# Shaping an antibody against an AlpA family phage regulator

Let us begin with a lysine. It sat in a loop of our target, an AlpA family phage regulatory protein from Deefgea, where both chains of an antibody Fv converged on it. Every structure and binding effect described here was predicted by computation, and none was measured.

The target: MRNYSDLQSGNNTAPASPWLTMGELTQRFKVTRASVYRWIANESFPAPVKFGRAARFEVAAVTAWEAKKIGGAQ

The starting antibody: VH: EVKLLESGGGLVQPGGSQKLSCAASGFDLSEYRLSWVRQAPGKGLEWIGEIEPDDGTTNYTPSLKDKFIISRDNAKNTLYLQMSKVRSEDTALYYCARVFLSALVYWGQGTTLTVSS VL: DIVMTQAAFSNPVTLGTSASISCRSSKSVLSSNGLNNLYWYLQKPGQSPQLLIYQVSKRFSGVPDRFSSSGSGTDFTLRISRVEAEDVGVYYCAQGLEYPTTFGGGTKLEIK

Predicted complex (target, then binder):
Amino acid sequence: MRNYSDLQSGNNTAPASPWLTMGELTQRFKVTRASVYRWIANESFPAPVKFGRAARFEVAAVTAWEAKKIGGAQ
Amino acid sequence: EVKLLESGGGLVQPGGSQKLSCAASGFDLSEYRLSWVRQAPGKGLEWIGEIEPDDGTTNYTPSLKDKFIISRDNAKNTLYLQMSKVRSEDTALYYCARVFLSALVYWGQGTTLTVSS
Amino acid sequence: DIVMTQAAFSNPVTLGTSASISCRSSKSVLSSNGLNNLYWYLQKPGQSPQLLIYQVSKRFSGVPDRFSSSGSGTDFTLRISRVEAEDVGVYYCAQGLEYPTTFGGGTKLEIK
Repeated sequence: MRNYSDLQSGNNTAPASPWLTMGELTQRFKVTRASVYRWIANESFPAPVKFGRAARFEVAAVTAWEAKKIGGAQ
Repeated sequence: EVKLLESGGGLVQPGGSQKLSCAASGFDLSEYRLSWVRQAPGKGLEWIGEIEPDDGTTNYTPSLKDKFIISRDNAKNTLYLQMSKVRSEDTALYYCARVFLSALVYWGQGTTLTVSS
Repeated sequence: DIVMTQAAFSNPVTLGTSASISCRSSKSVLSSNGLNNLYWYLQKPGQSPQLLIYQVSKRFSGVPDRFSSSGSGTDFTLRISRVEAEDVGVYYCAQGLEYPTTFGGGTKLEIK
């Protein structure tokens, strides 16, 4: 089961953000921004939510997308 | 269907060079991270290195860096492993694999390189 | 390099009972960005490796729910309930936190 405390519970107890930045996504997937934008355009990657000029990605939506992509299910 | 097919193995003399191929079908090779992994007879798995999607940045096991070059030909949808100065310990089954979230998700059947004495 | 350590053989098991396979890493493989960078692969006799478990505890598509994996810090365990004859093979753990990606030495599952 995943929640904010569970994301941190293995090695620390700090609360986890429900949001990811583009920088965190590129680090998470080990890809460039170009790959993420391609996924948004072509592979139904969750669209960012804008907070002023900042783009943020919902962790739950990203996680659901990851499971679909790794398993290959359509 | 995602498929990876390695080829180019065979018998090579010590000190020689060899180029292995991994033909991809069912996906655009340039859009995915791909790794080379080898397995010496009766031994475990050893990661050699990988190529990143898009710009093609490569990363290697440091001790193998001078021996191997990973490249790709996007027009042929094919990944390559160039090896040089081969030694008997390079005798192995060589696999390519498609990577996501650092998992090696789809593997080829492997191609065997044998370094003769 | 992060060293992944496994025993070469599991304790032999009777069909239909449970088996456990341990893996230890030389440093934590849990990243600060929320990724659990531990993976399990099975290599059945004469076959290529296949992904079983990704990110410590997530089963890959098509992997039966009798396979489960857990771990904390540097210690990880793959558990197989109701072992079947098709589960025979060598189980590898691997980490994806740091380059180079490293595998454990493999643990051979034996049926008694």

With each chain numbered sequentially, outside any antibody scheme, that lysine was target Lys30. Nearby, heavy-chain Phe100 lay against target Phe29, Trp65, Glu66, Lys69 and Ile70. Each mutant was built from, and compared with, the best design so far: the working design.

## 1. Heavy-chain S102G, light-chain G96S

Heavy-chain S102G with light-chain G96S gave a predicted loss. Both original residues had hydrogen-bonded to target Lys30, the glycine through its backbone. Removing the serine hydroxyl may have mattered, but the mutant could not be placed reliably.

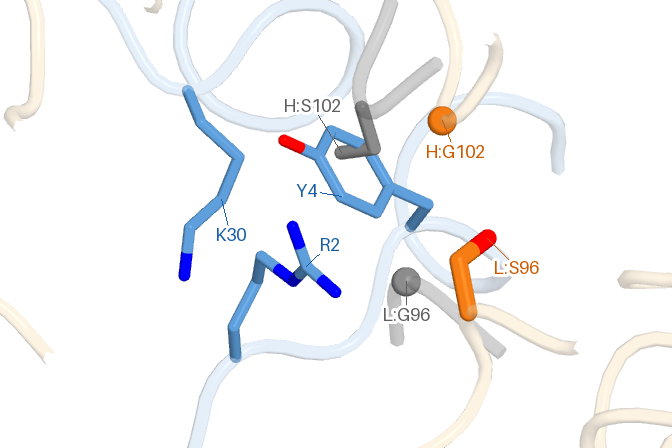
Light-chain G96S and heavy-chain S102G, with old side chains gray, new ones orange, and target Arg2, Tyr4 and Lys30 blue. Dashes in these pictures mark polar contacts in a single prediction; the discussion ignores those that don't recur across predictions.

## 2. Light-chain Y54M, F60K, G96D

With light-chain Y54M, F60K and G96D, the modelled interface deteriorated sharply. Both aromatic rings had rested on target Ile70. The new contacts were uncertain, but flexible replacements plausibly covered that hydrophobic side chain less well.

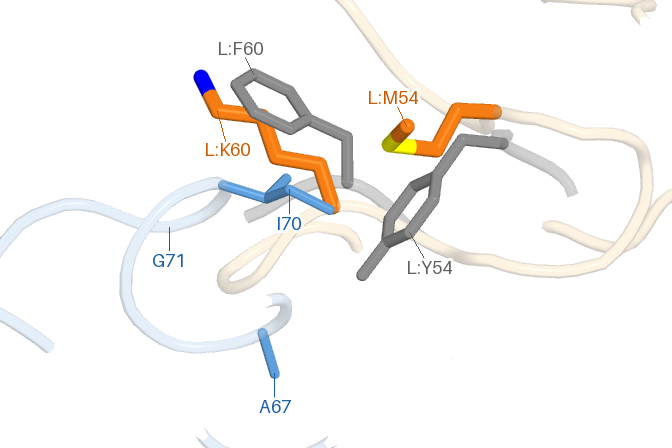
Light-chain F60K and Y54M beside target Ala67, Ile70 and Gly71.

## 3. Heavy-chain E31D, Y32P, Y106T

The mutant carrying heavy-chain E31D, Y32P and Y106T underperformed in silico. The glutamate had formed a salt bridge with target Arg38, while the tyrosines only grazed the target. Proline might have distorted CDR-H1, though no dependable structure emerged.

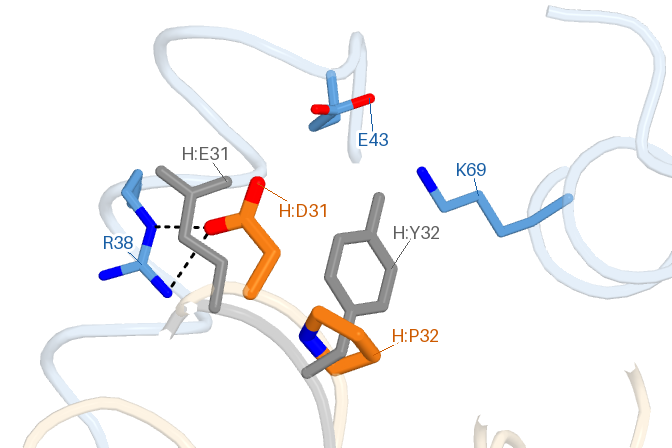
Heavy-chain E31D and Y32P with target Arg38, Glu43 and Lys69.

## 4. Light-chain N33E, Y99K

Light-chain N33E and Y99K together were predicted to be very harmful. The asparagine had brushed target Gln27 and Arg28, and the tyrosine target Lys30. Such faint contacts, with the new arrangement unresolved, did not explain the result.

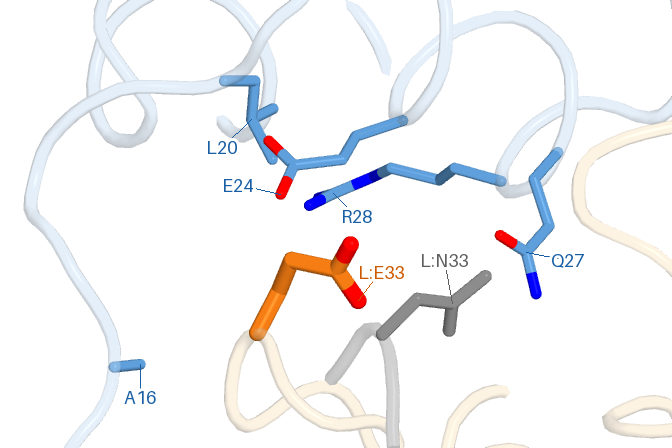
Light-chain N33E near target Glu24, Gln27 and Arg28.

## 5. Heavy-chain Y32R, light-chain Y54N, L97I

Combining heavy-chain Y32R with light-chain Y54N and L97I brought a large predicted loss. A ring against target Ile70 was removed, and a positive charge entered near target Lys69. Either could have hurt, but the model was too uncertain to say.

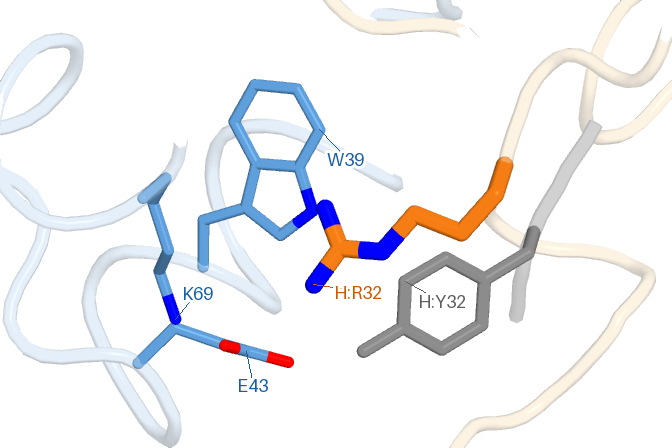
Heavy-chain Y32R with target Trp39, Glu43 and Lys69.

## 6. Heavy-chain L101F, light-chain G96L

Heavy-chain L101F plus light-chain G96L underperformed badly in silico. The leucine had fitted against target Phe29 and Glu66, and the glycine beside target Lys30. No convincing complex formed, perhaps because there was little room for added bulk.

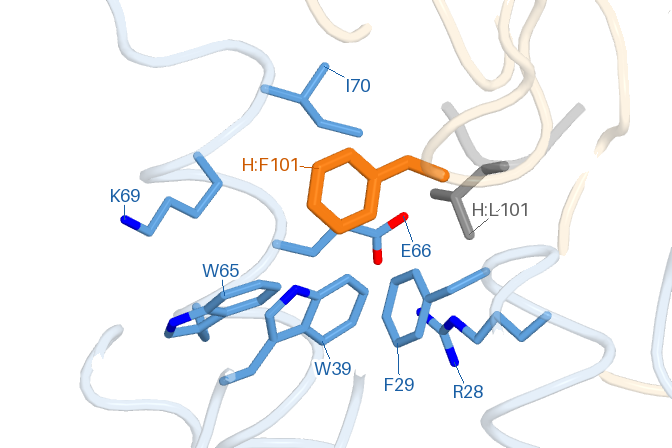
Heavy-chain L101F among target Phe29, Trp65 and Glu66.

## 7. Heavy-chain D54N, light-chain S28G, S61Y

After heavy-chain D54N and light-chain S28G and S61Y, the modelled interface deteriorated. The aspartate had hydrogen-bonded to target Ser35 and paired with target Arg38, whereas the serines made little or no contact. Losing its charge was a likely cause, although the mutant's placement stayed unclear.

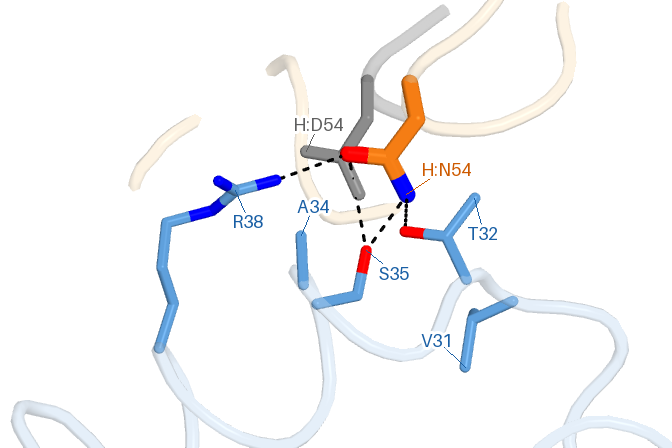
Heavy-chain D54N beside target Ser35 and Arg38.

## 8. Heavy-chain F100W, light-chain G96R

Heavy-chain F100W with light-chain G96R was predicted to be strongly harmful. Without a trustworthy structure, we were left with two suspects. Tryptophan may have overfilled the patch around target Phe29 and Trp65, or arginine may have crowded and repelled target Lys30.

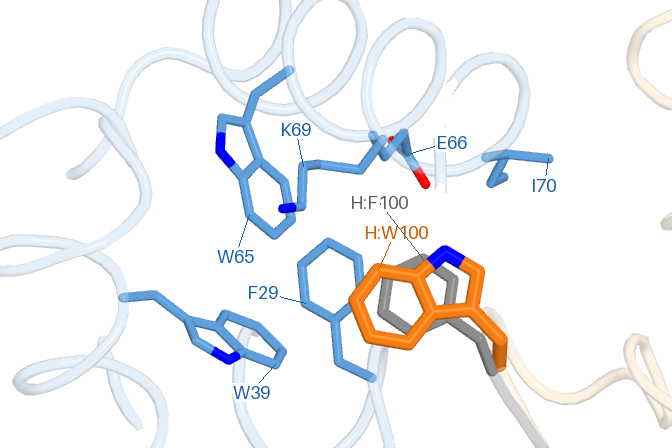
Heavy-chain F100W among target Phe29, Trp39, Trp65 and Ile70.

## 9. Light-chain N37L, L97F

Light-chain N37L and L97F produced a predicted loss. The asparagine had lacked any lasting target contact, and the leucine had merely skimmed target Lys30. The mutant found no clear orientation, and the contacts offered no explanation.

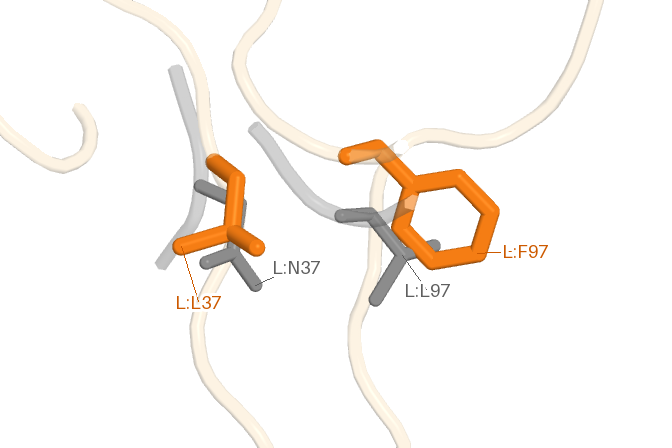
Light-chain L97F and N37L, with no target residue near enough to draw.

## 10. Heavy-chain F100P, light-chain F60H

Under heavy-chain F100P and light-chain F60H, the modelled interface deteriorated severely. Both phenylalanines had pressed on target Ile70. Proline presumably could not fill the heavy-chain ring's space, and histidine was more polar, though their actual contacts remained unknown.

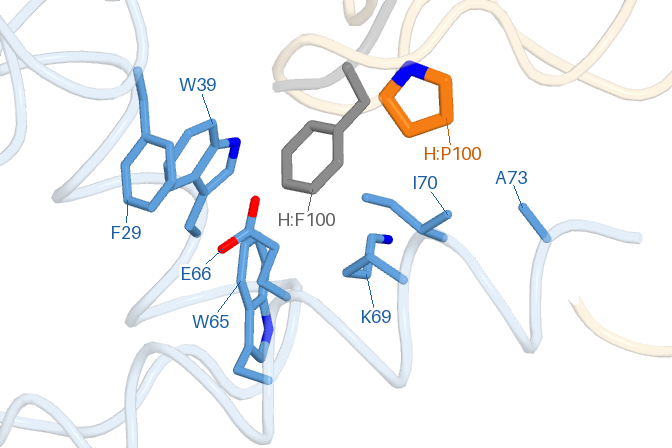
Heavy-chain F100P with target Phe29, Trp65, Lys69 and Ile70.

## 11. Heavy-chain E31K, Y32W, light-chain Y99N

Heavy-chain E31K and Y32W with light-chain Y99N gave a large predicted gain, and this mutant replaced the starting antibody as the working design. The tryptophan lay against target Lys69, which tyrosine had only grazed; a broad ring can cover a lysine's hydrocarbon stem. The antibody also shifted. Heavy-chain Arg98 now hydrogen-bonded to the backbone of target Ile70 and Gly72, and heavy-chain Tyr106 met target Gly71.

Notice the price, though. Heavy-chain position 31 traded its salt bridge with target Arg38 for a like-charge encounter, heavy-chain Arg33 lost its bond to the target Phe29 backbone, and light-chain position 99 left target Lys30. The new contacts apparently outweighed all that, but no mutation could be credited alone.

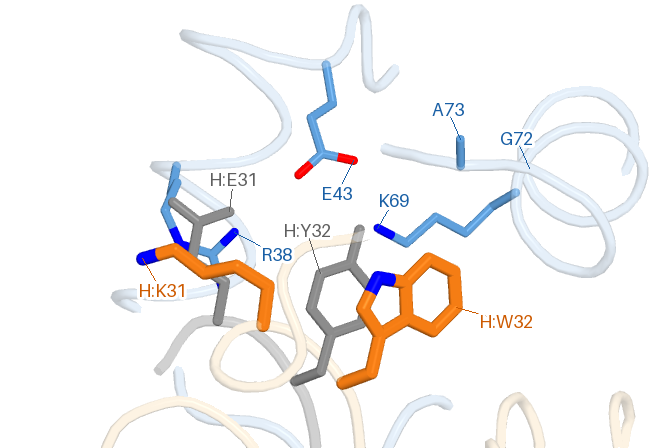
Heavy-chain Y32W and E31K with target Arg38, Glu43 and Lys69.

## 12. Heavy-chain S102N, light-chain L30V

Heavy-chain S102N with light-chain L30V underperformed the new working design in silico. Asparagine leaned on target Lys30 where serine had hydrogen-bonded, possibly a poor exchange. The light-chain position had no steady contact before or after.

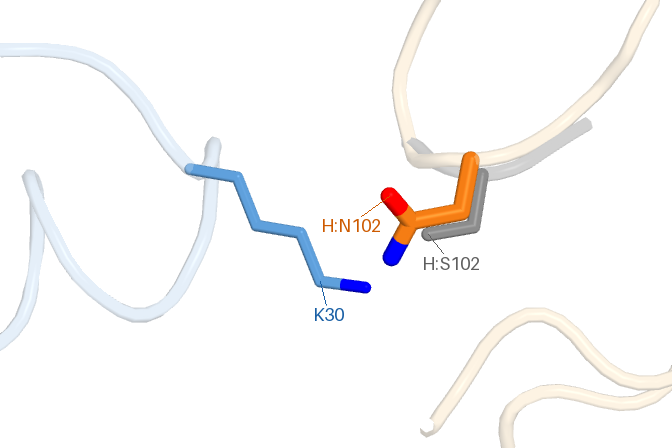
Heavy-chain S102N beside target Lys30.

## 13. Heavy-chain D28T, light-chain N33T

Heavy-chain D28T and light-chain N33T were predicted to be helpful as a pair, and both were carried forward. The heavy-chain position still brushed target Gln74, while the light-chain position stayed near target Glu24 and lost its faint touch on Arg28. These small differences left the gain unexplained.

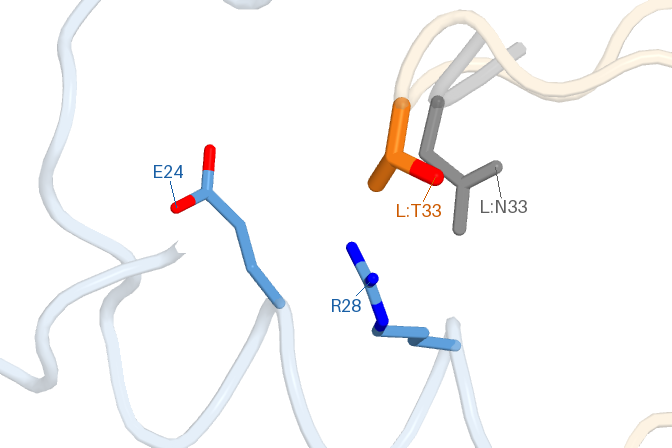
Light-chain N33T with target Glu24 and Arg28.

## 14. Heavy-chain R33Y, light-chain L30G, Y54F

From heavy-chain R33Y with light-chain L30G and Y54F came a large predicted loss. The arginine had hydrogen-bonded to the backbone of target Lys30, and the original tyrosine had covered target Ile70. Losing that bond or the tyrosine hydroxyl might have mattered, but the new geometry was unreliable.

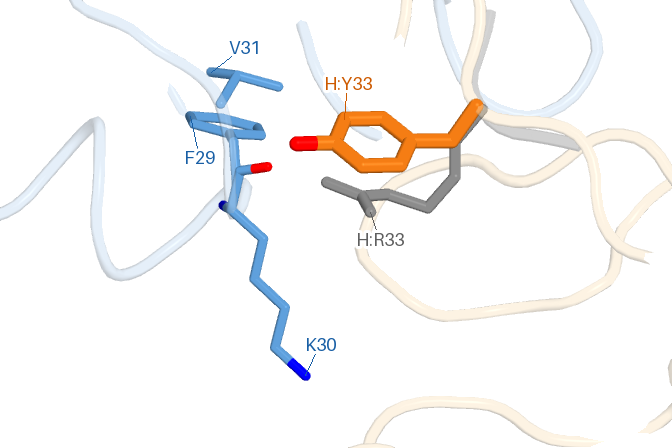
Heavy-chain R33Y, overlaid on the earlier design's pose, with target Phe29, Lys30 and Val31.

## 15. Heavy-chain E52L, light-chain T101Y

Heavy-chain E52L with light-chain T101Y outperformed the working design in silico and took its place. Neither position had made steady contact. Now the tyrosine lay against target Lys30, and the leucine grazed target Lys30, Val31 and Thr32.

Heavy-chain Arg33 and Ser102 and light-chain Gly96 gave up their hydrogen bonds to target Lys30. In exchange, that arginine packed against the lysine, heavy-chain Pro53 met target Val31, and the heavy-chain Lys31 backbone bonded to target Arg38. Close packing around this loop seemed worth more than those particular bonds.

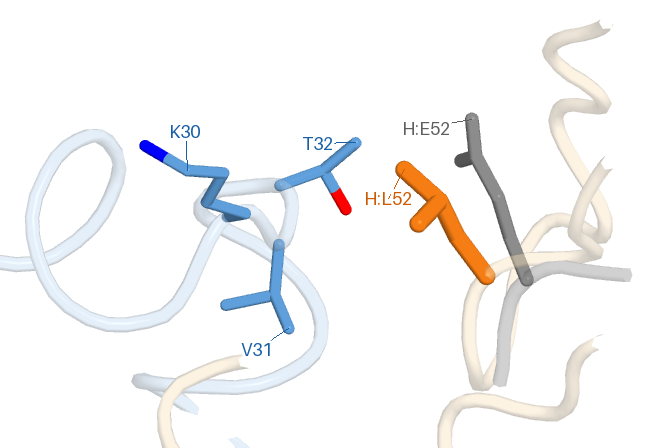
Heavy-chain E52L beside target Lys30, Val31 and Thr32.

## 16. Heavy-chain L34M, S102H

Heavy-chain L34M and S102H were predicted to be harmless, but offered no advantage and were not kept. Methionine, like leucine, stayed off the target. Histidine reached the backbone of target Arg28 with a hydrogen bond, whereas serine had only skimmed target Lys30. Losses elsewhere, including the backbone bond from light-chain Leu97 to that lysine, may have cancelled the benefit.

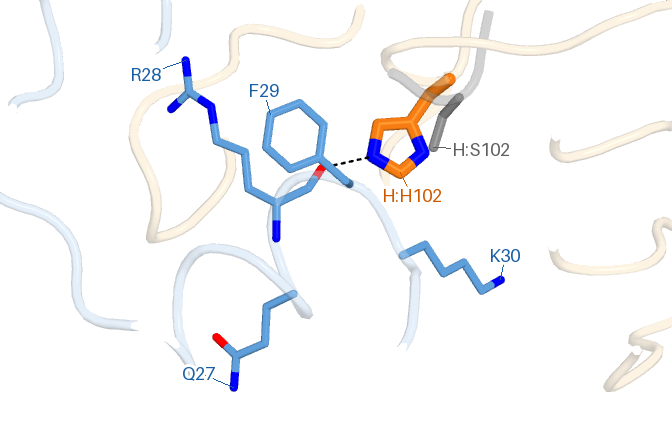
Heavy-chain S102H with target Gln27, Arg28, Phe29 and Lys30.

## 17. Heavy-chain S102H, L104F

Heavy-chain S102H with L104F left the modelled interface about as good as before, so the working design stood. Histidine again bonded to the target Arg28 backbone, and heavy-chain position 104 made no steady contact. Target Lys30 gained a salt bridge with heavy-chain Glu50 but lost its packing with light-chain Tyr101, which suggested another even trade.

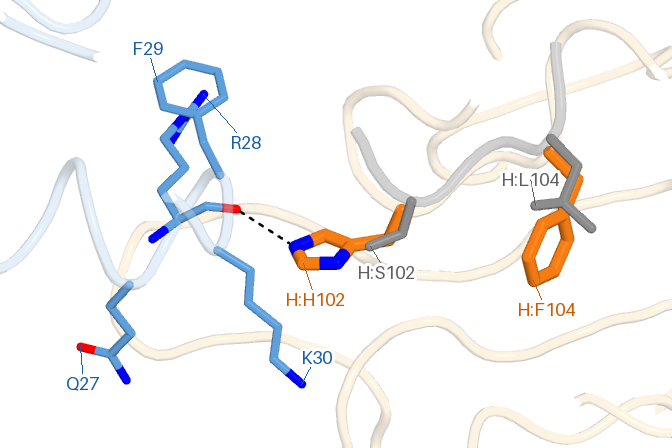
Heavy-chain S102H and L104F with target Arg28, Phe29 and Lys30.

## 18. Heavy-chain L52E, light-chain Y54F

Heavy-chain L52E with light-chain Y54F was predicted to be very harmful. The restored glutamate lost leucine's light contact with the target loop, while phenylalanine still covered target Ile70. Heavy-chain Phe100 lost its packing with target Trp39, and heavy-chain Lys31 its backbone bond to target Arg38. A charge may have suited this spot poorly, but the missing hydroxyl could also have contributed.

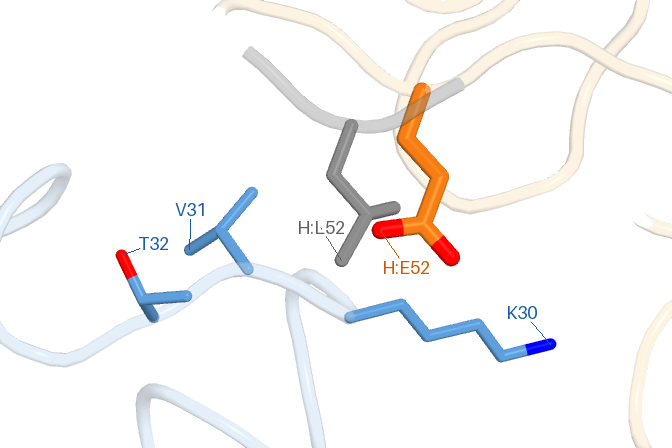
Heavy-chain L52E beside target Lys30, Val31 and Thr32.

## What this target wanted

The best design was mutant 15, a large predicted gain over the start. It carried heavy-chain D28T, E31K, Y32W and E52L, with light-chain N33T, Y99N and T101Y.

Its sequence: VH: EVKLLESGGGLVQPGGSQKLSCAASGFTLSKWRLSWVRQAPGKGLEWIGEILPDDGTTNYTPSLKDKFIISRDNAKNTLYLQMSKVRSEDTALYYCARVFLSALVYWGQGTTLTVSS VL: DIVMTQAAFSNPVTLGTSASISCRSSKSVLSSTGLNNLYWYLQKPGQSPQLLIYQVSKRFSGVPDRFSSSGSGTDFTLRISRVEAEDVGVYYCAQGLENPYTFGGGTKLEIK

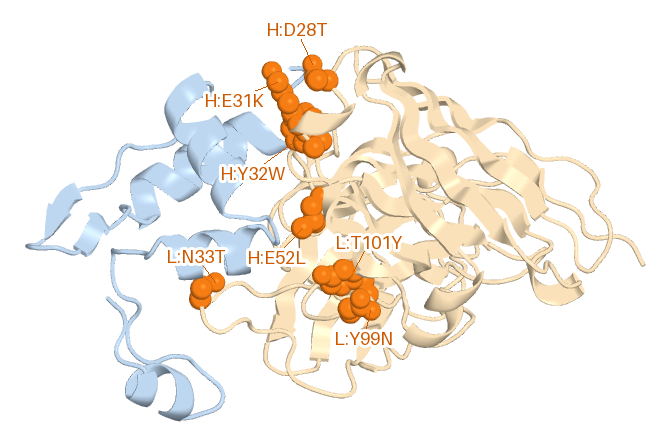
The final complex, with the target pale blue, the antibody pale orange, and side chains that differ from the start as orange spheres.

So what should you take away? The predictions favored a hydrophobic core: heavy-chain Phe100 and Leu101 against the patch around target Phe29, with heavy-chain Val105 and light-chain Tyr54 and Phe60 around target Ile70. They also favored aromatic rings against the target's lysines, heavy-chain Trp32 on Lys69 and light-chain Tyr101 on Lys30, alongside leucine at heavy-chain position 52. Polar anchors completed the site, with heavy-chain Asp54 facing target Ser35 and Arg38, and heavy-chain Arg98 reaching the target backbone.

They disfavored every mutant that replaced heavy-chain Phe100 or light-chain Tyr54, Phe60 or Gly96, even with a similar residue. Because mutations always came in groups, these were patterns and not isolated effects. Within that limit, the predictions favored preserving the aromatic core, keeping light-chain position 96 a glycine, and adding packing around the edges.